# Design review: a nanobody against Sordariomycetes profilin

The nanobody covers the surface of Sordariomycetes profilin formed by its N-terminal and C-terminal helices and the chain ends beside them. Aromatic and aliphatic side chains lie there among serines and a few charges.

Target sequence: MSWQAYVDDSLVKSGHIDKAAIISVAGDSVWATSAGFTIKPEEMKNIANIVTGAAGASDKALAEGVHVGGERYVVFKSEDRSLYGRQGRTGILAVKTTQAILVGHYGEGVQAGNAAQTVEALADYLIKVGY

Starting binder: QVQLVESGGGLVQAGGTLKLSCAASGSLDLIFSLAWYRQAPGKQRELVASILFSDLTSYADSVKGRFTISKDNAENTLYLRMNSLKPEDTAVYYCKAELPISYGGGDYWGQGTQVTVSS

The two are predicted to dock like this:
């Protein structure tokens, strides 16, 4: 069992997430990612600050959006462990666990709610097994 | 660490139904994935069906619509209900469990149960 299997088998094979990554909760290392899905170091750190509740990070994200892979997403939810952003008909989801952050992208033709549920379900599972 | 014991195999006529069981020595709700594999004489072991912690299921094309994988967390048991059996379904069927990384991440296999489908 590898970290890549969580990305590939749980997230991407669901049909609700087209590319995803798992990063450290500190936002400083990539544990697994989909081919071609590259989150820049400053983007990872920003995501980590938001989902861990660093002072002012959530408010700034709601006001200014967030960048993932150089693309800007308008944030429509930043609450507790979860950050949801949208770019047209596509979007990004970041959900914190105890030791990791799950980052999922959904493409056109996918319901954002199904994509969010998919990522949130894996987050719950990882917390349950100690991550 | 995890022991898996299959049962429910046997001889059945083509068109018949069997239900395989796989009893686990531990709780199924922590296991990342459970699967049934089969191996016919002279062939490689192949994936038949799988079920994830999230209840997401997947089936080999050769069994879609005929086989149903399920699990019962209260009984710590994985099932495979096989309908409309064909002679080409004849094989030894194996149960597999895949543990999360935090539990060593290993694959665990049962001893297998023989399914024989007569024409």
């Amino acid at each position: 069992m590898s970290w890549q299997a969580y990305v590939d088998d749980s997230l991407v094979k669901s049909g609700h997430i087209d590319k995803a990554a798992i990063i450290s909760v500190a936002g400083d290392s990539v544990w697994a990612t989909s081919a071609g899905f590259t989150i820049k170091p400053e983007e990872m750190k920003n995501i980590a600050n938001i989902v861990t509740g660093a002072a002012g990070a959530s408010d700034k994200a709601l006001a200014e959006g967030v960048h993932v892979g150089g693309e800007r997403y308008v944030v429509f939810k930043s609450e507790d462990r979860s950050l949801y952003g949208r770019q047209g008909r596509t979007g990004i989801l970041a959900v914190k666990t105890t030791q990791a952050i799950l980052v999922g992208h959904y493409g056109e033709g996918v319901q954002a709610g199904n994509a969010a549920q998919t990522v949130e379900a894996l987050a719950d599972y990882l917390i349950k097994v100690g991550y | 660490q995890v022991q898996l014991v299959e049962s429910g195999g046997g001889l059945v006529q083509a068109g018949g139904t069997l239900k395989l069981s796989c009893a686990a020595s531990g709780s199924l709700d922590l296991i990342f994935s459970l699967a049934w594999y089969r191996q016919a004489p002279g062939k490689q072991r192949e994936l038949v069906a799988s079920i994830l912690f999230s209840d997401l299921t997947s089936y080999a094309d050769s069994v879609k619509g005929r086989f149903t994988i399920s699990k019962d967390n209260a009984e710590n048991t994985l099932y495979l209900r096989m309908n409309s059996l064909k002679p080409e379904d004849t094989a030894v069927y194996y149960c597999k469990a895949e543990l999360p990384i935090s539990y060593g991440g290993g694959d665990y296999w049962g001893q297998g149960t023989q399914v024989t489908v007569s024409s």

All structures and outcomes here are computed, and none has been confirmed by experiment. Numbering runs sequentially along each chain and follows no antibody scheme. Each round makes replacements in the baseline, the best binder so far.

## Round 1: methionine in place of Phe32, proline in place of Ser102, asparagine in place of Gly105

In the binder's CDR1, Phe32 lies against target Met1, Tyr6, Asp9, Ser10 and Tyr125. In CDR3, Ser102 hydrogen-bonds to the backbone of target Val129 and touches Tyr131, while Gly105 grazes target Met1.

Against the baseline, the variant is at a large disadvantage in predicted binding. It has no reliable pose, so contacts cannot explain the loss.

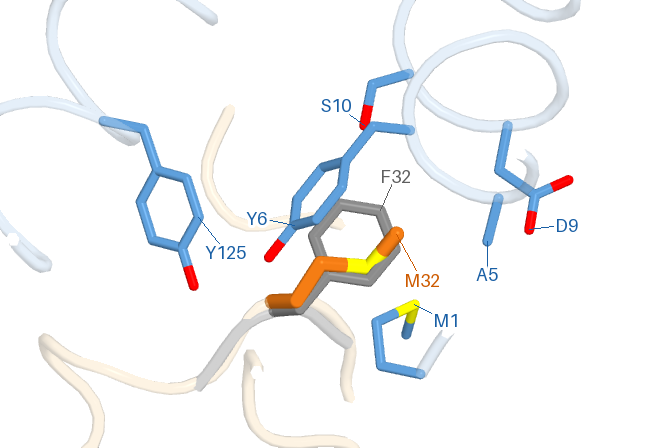
Methionine (orange) in place of binder Phe32 (gray), with target residues in blue, including Met1, Tyr6 and Tyr125. Each close-up shows one of several predicted models, with close polar atoms joined by dashes; the text counts only contacts that most of the models share.

## Round 2: asparagine in place of Asp29, glycine in place of Pro100

Binder Asp29, in CDR1, makes a backbone hydrogen bond with target Lys128, and Pro100, in CDR3, rests on target Val129.

With these replacements, the binder is predicted to fall far short of the baseline. Its placement becomes uncertain. Glycine may loosen a loop that proline holds in shape, though either change could be responsible.

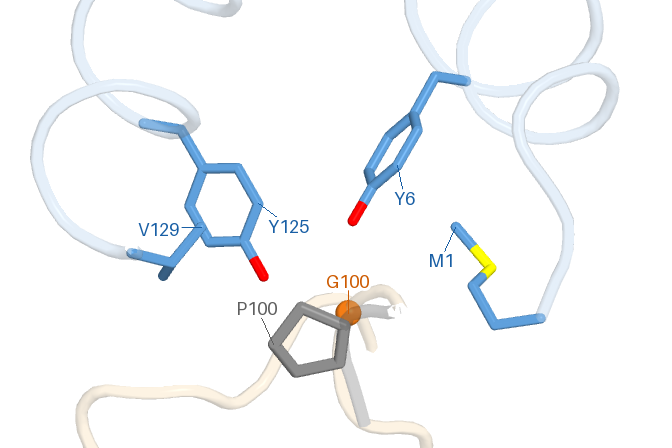
Glycine in place of binder Pro100, with target Met1, Tyr6, Tyr125 and Val129.

## Round 3: isoleucine in place of Phe32, leucine in place of Phe53, glutamate in place of Leu99

Binder Phe32 spans both helices, and Phe53, in CDR2, meets target Ser10, Leu122 and Tyr125. Leu99, in CDR3, only brushes target Met1.

The verdict on predicted binding: much worse. No dependable pose emerges. Smaller aliphatic side chains may cover the helices less well than the rings do.

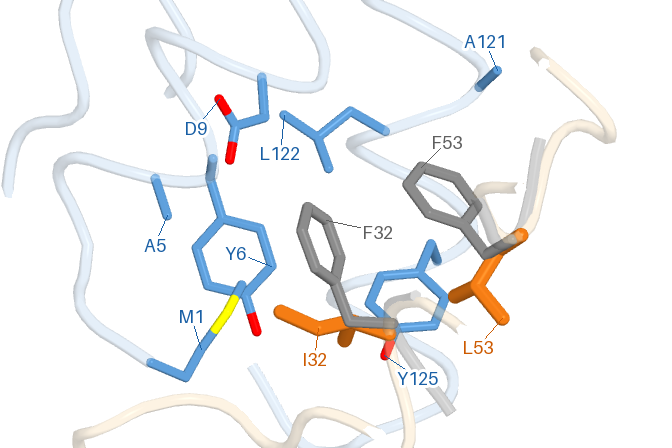
Isoleucine and leucine in place of binder Phe32 and Phe53, laid onto the baseline's pose, with target Tyr6, Leu122 and Tyr125.

## Round 4: leucine in place of Phe32, aspartate in place of Ile101, phenylalanine in place of Tyr103

Binder Ile101, in CDR3, shares target Met1 and Tyr6 with Phe32 and also reaches target Ser2, Trp3 and Tyr131. Binder Tyr103 leans on target Val129.

Following these replacements, the modelled complex shows severely impaired binding. Its geometry is unresolved, but placing a charge among largely hydrophobic neighbours is one plausible cost.

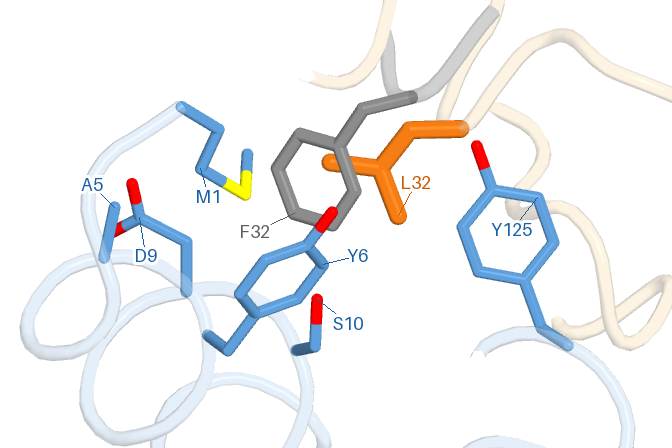
Leucine in place of binder Phe32, with target Met1, Tyr6 and Tyr125.

## Round 5: valine in place of Glu98 and Pro100, glycine in place of Ser102

Along the binder's CDR3, Glu98 touches target Met1, while Pro100 and Ser102 both engage target Val129.

Between variant and baseline, predicted binding favors the baseline by far. The variant cannot be placed with confidence. Losing proline while gaining glycine may leave the loop too mobile.

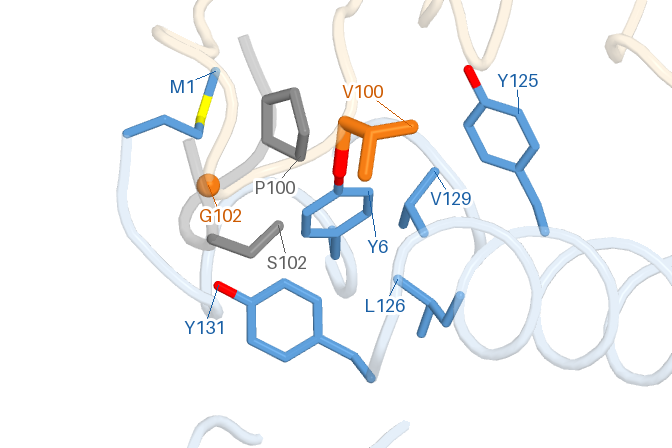
Valine and glycine in place of binder Pro100 and Ser102, with target Tyr125, Val129 and Tyr131.

## Round 6: arginine in place of Glu98

Binder Glu98 carries a negative charge and sits against target Met1.

With arginine there, the binder is predicted to outbind the baseline by a wide margin, and it becomes the new baseline. Arg98 keeps the Met1 contact. Binder Pro100 now reaches target Tyr125, and Ile101 gains a backbone hydrogen bond with target Tyr6 while losing Tyr131. Target Asp9 lies nearby, so the charge reversal probably turns repulsion into attraction.

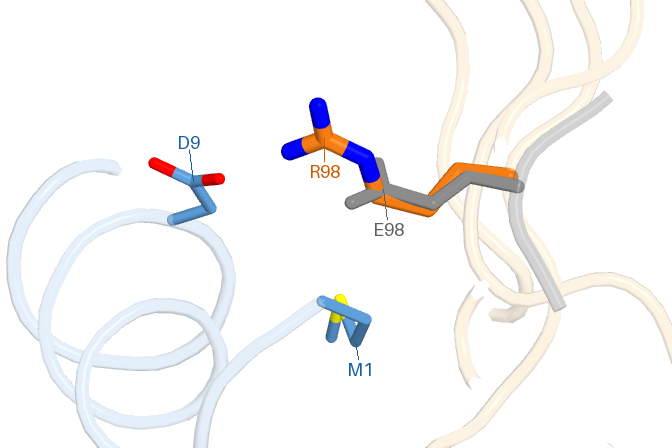
Arginine in place of binder Glu98, with target Met1 and Asp9.

## Round 7: proline in place of Leu30, tyrosine in place of Phe32, phenylalanine in place of Leu99

Binder Leu30 and Phe32 each make a backbone hydrogen bond with target Tyr125, and Leu30 also lies against target Lys128. Binder Leu99 skims target Met1.

The computed binding verdict: greatly worsened. Pro30 loses Lys128, and Phe99 finds no lasting contact. Tyr32 hydrogen-bonds to target Ser10 but gives up Asp9 and the bond with Tyr125, while binder Ile101 leaves target Met1 and Ser2. Accommodating the hydroxyl or the proline may shift both loops.

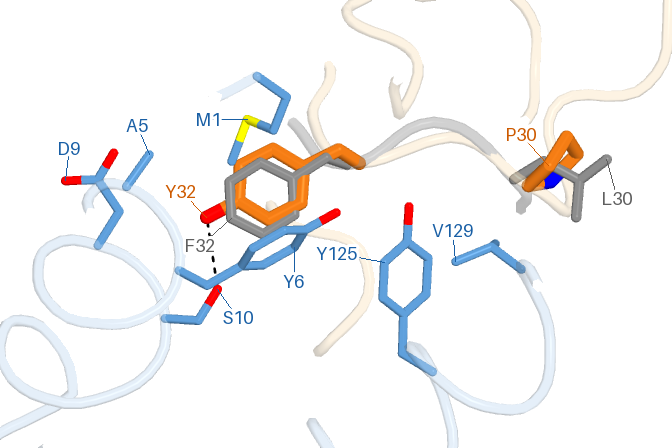
Tyrosine and proline in place of binder Phe32 and Leu30, with target Tyr6, Ser10 and Tyr125.

## Round 8: phenylalanine in place of Ile31, glycine in place of Ser102

Binder Ile31, in CDR1, scarcely meets target Tyr125. Ser102 bonds to the backbone of target Val129 and rests against Tyr131.

Following these replacements, the complex shows improved predicted binding, and both carry forward. Phe31 remains marginal, and Gly102 loses the serine's hydrogen bond and only grazes Tyr131. Binder Tyr103 settles onto Val129, while Gly105 loses a backbone bond with target Met1. These contacts do not readily explain the gain, and neither replacement can be credited alone.

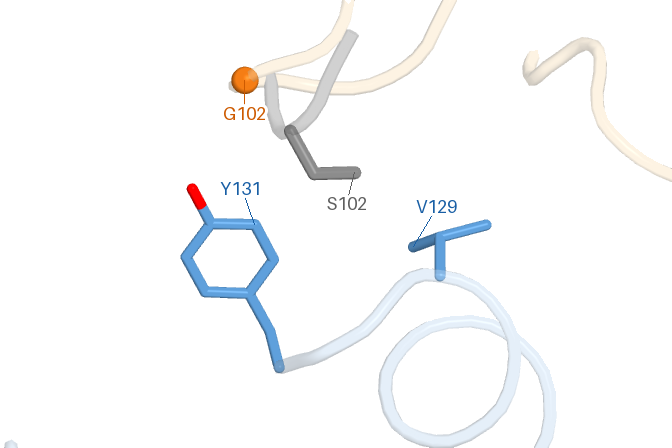
Glycine in place of binder Ser102, with target Val129 and Tyr131.

## Round 9: isoleucine in place of Leu28, asparagine in place of Ser54, aspartate in place of Ser58

Binder Leu28 in CDR1, and Ser54 and Ser58 in CDR2, make no consistent contact with the target.

Against the baseline, the predicted binding advantage goes to the variant, which becomes the baseline. Of the new residues, only Asn54 even brushes the target, at Ala121. Binder Phe53 gains contact with Ala121, and Gly105 recovers its bond with target Met1, suggesting an indirect benefit through loop positioning.

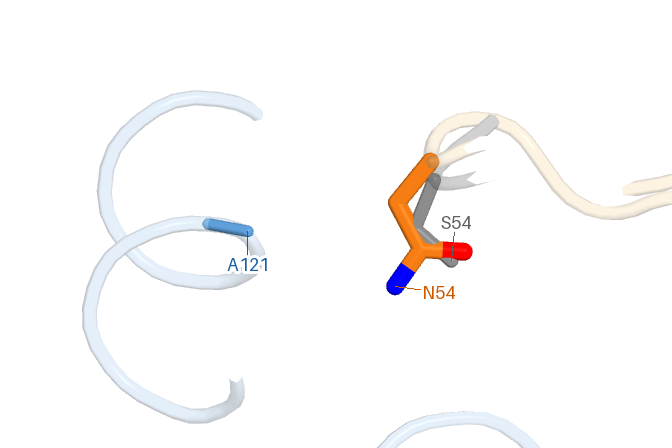
Asparagine in place of binder Ser54, with target Ala121.

## Round 10: tyrosine in place of Phe32, proline in place of Ile101

Binder Phe32 bridges the helices. Ile101 covers both ends of the target chain and makes a backbone hydrogen bond with target Tyr6.

With this pair, the binder is expected to underperform the baseline severely. Tyr32 loses target Asp9 and Ser10, and Pro101 retains only a faint touch on target Tyr131. Proline lacks isoleucine's reach and backbone NH, which may account for part of the loss.

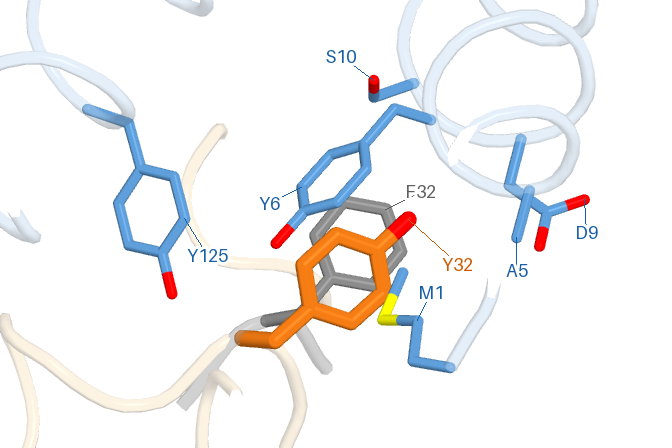
Tyrosine in place of binder Phe32, with target Tyr6, Asp9, Ser10 and Tyr125.

## Round 11: leucine in place of Phe32 and Pro100

Both binder residues press against target Tyr125, with Phe32 also on the N-terminal helix and Pro100 on target Val129.

The verdict on modelled binding: far weaker. No trustworthy pose results, perhaps because the packing around Tyr125 is disturbed from both sides.

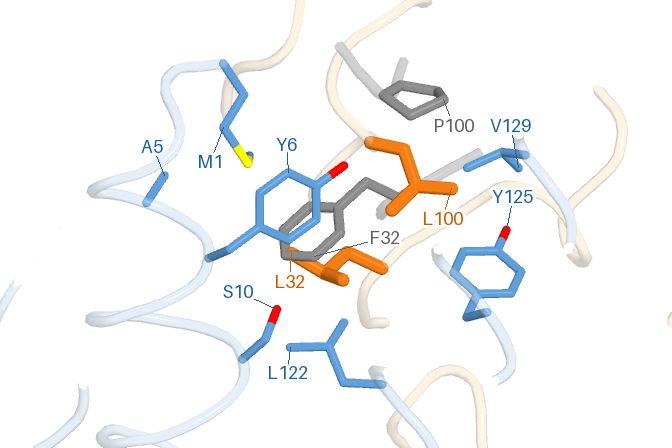
Leucine in place of binder Phe32 and Pro100, with target Tyr6, Tyr125 and Val129.

## Round 12: phenylalanine in place of Leu30, asparagine in place of Phe32

Binder Leu30 contacts target Lys128, while Phe32 stretches from target Asp9 and Ser10 across to Tyr125.

Following these replacements, predicted binding is sharply impaired. Phe30 moves to target Val129. Asn32 hydrogen-bonds to target Tyr6 but no longer packs against Asp9, Ser10 or Tyr125. Binder Asp58 gains a salt bridge with target Lys13, yet the new polar contacts apparently cannot make up for the lost packing.

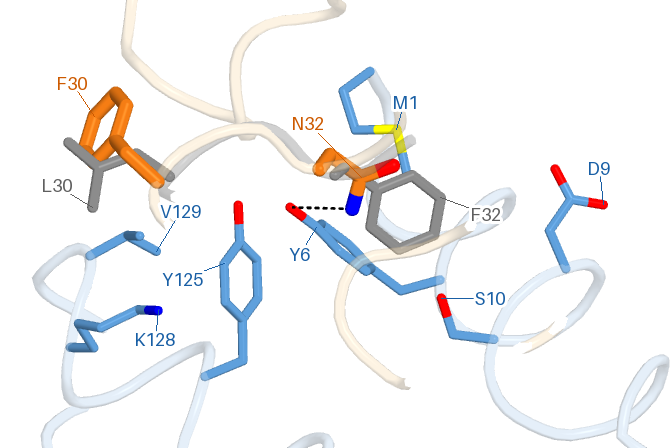
Asparagine and phenylalanine in place of binder Phe32 and Leu30, with target Tyr6, Tyr125, Lys128 and Val129.

## Round 13: isoleucine in place of Pro100

Binder Pro100 sits on target Tyr125 and Val129, in the C-terminal helix.

Isoleucine versus the baseline: a large advantage to the baseline in computed binding. Ile100 lies against target Ser2 and Tyr6 instead, and binder Phe32 loses its packing against target Met1 and Tyr125. This lone replacement suggests that hydrophobicity is not enough, and that proline's ring sets a loop shape on which neighbouring contacts depend.

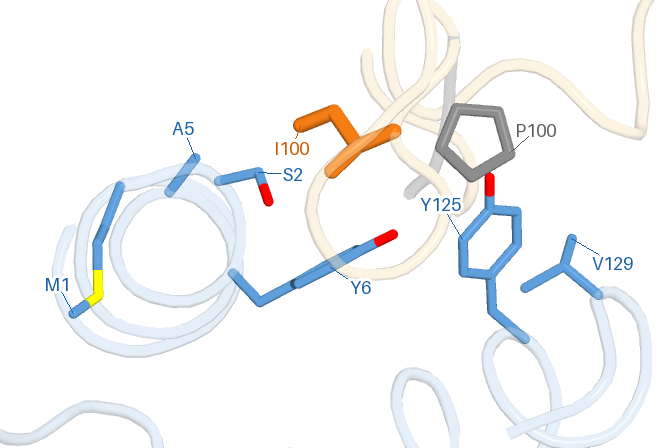
Isoleucine in place of binder Pro100, with target Ser2, Tyr6, Tyr125 and Val129.

## Round 14: histidine in place of Leu56, tyrosine in place of Gly102

Binder Leu56, in CDR2, rests on target Ser14, and Gly102 just reaches target Tyr131.

With these replacements, the binder is predicted to trail far behind the baseline. Tyr102 adds packing against target Val129, Gly130 and Tyr131, but His56 leaves Ser14 and binder Phe53 loses target Ala121. Either the polar histidine or the bulky tyrosine may unseat CDR2.

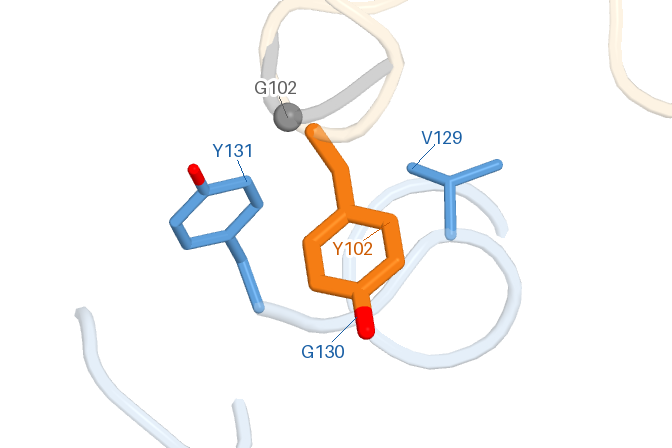
Tyrosine in place of binder Gly102, with target Val129, Gly130 and Tyr131.

## Round 15: tryptophan in place of Phe53, tyrosine in place of Ile101

Binder Phe53 fits among target Ser10, Ala121, Leu122 and Tyr125, and Ile101 among target Met1, Ser2, Trp3, Tyr6 and Tyr131.

The predicted binding verdict: much worse. Trp53 keeps its neighbours and adds a hydrogen bond to Ser10, but Tyr101 holds only Tyr131. Binder Phe32 also loses packing against target Asp9, Ser10 and Tyr125. The larger rings probably crowd the interface.

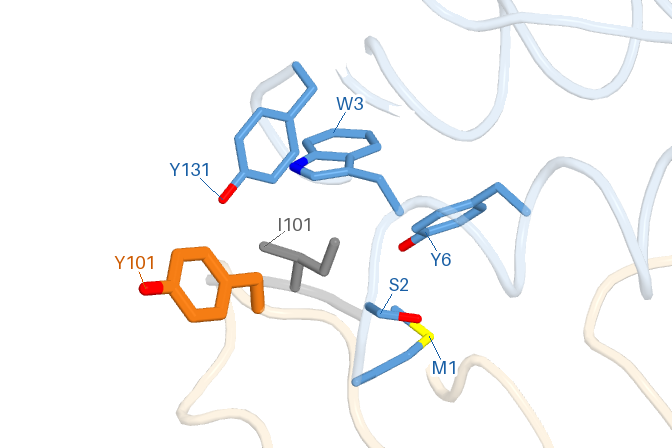
Tyrosine in place of binder Ile101, with target Met1, Ser2, Trp3, Tyr6 and Tyr131.

## The design with Ile28, Phe31, Asn54, Asp58, Arg98 and Gly102

The best design combines the replacements of rounds 6, 8 and 9. It is predicted to bind far better than the starting binder, with a confidently modelled interface.

Final binder: QVQLVESGGGLVQAGGTLKLSCAASGSIDLFFSLAWYRQAPGKQRELVASILFNDLTDYADSVKGRFTISKDNAENTLYLRMNSLKPEDTAVYYCKARLPIGYGGGDYWGQGTQVTVSS

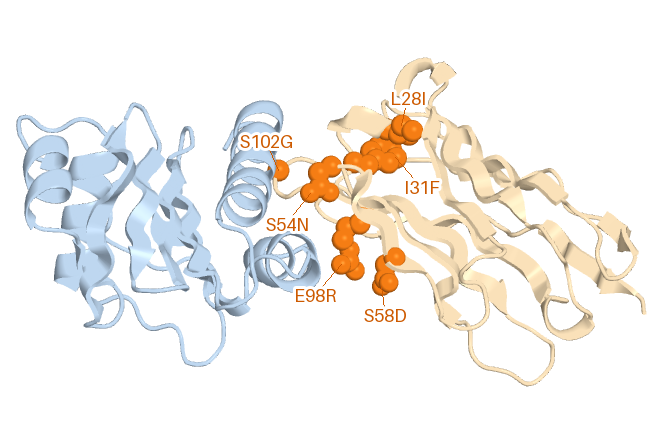
The whole final complex, with the target pale blue, the binder pale orange and the side chains that differ from the start as orange spheres.

## What this profilin wants from a binder

The predictions favor phenylalanines at binder positions 32 and 53 to bridge the helices, proline at 100 against target Tyr125 and Val129, and isoleucine at 101 where the target's chain ends meet. Among these, only Pro100 is tested alone. Every variant lacking Phe32, Phe53 or Ile101 fares far worse, but each has more than one replacement.

They also favor arginine at binder position 98, which forms a salt bridge with target Asp9 in the final model. Backbone hydrogen bonds from CDR1 to target Tyr125 and Lys128 support this core, as do binder Leu56 on target Ser14 and binder Tyr103 on target Val129. Small residues appear to suit position 102, and the fringes of CDR1 and CDR2 leave room for variation.

On these predictions, the things to avoid are a negative charge near target Asp9, the loss of binder Pro100, and trading core packing for extra bulk or a new hydrogen bond.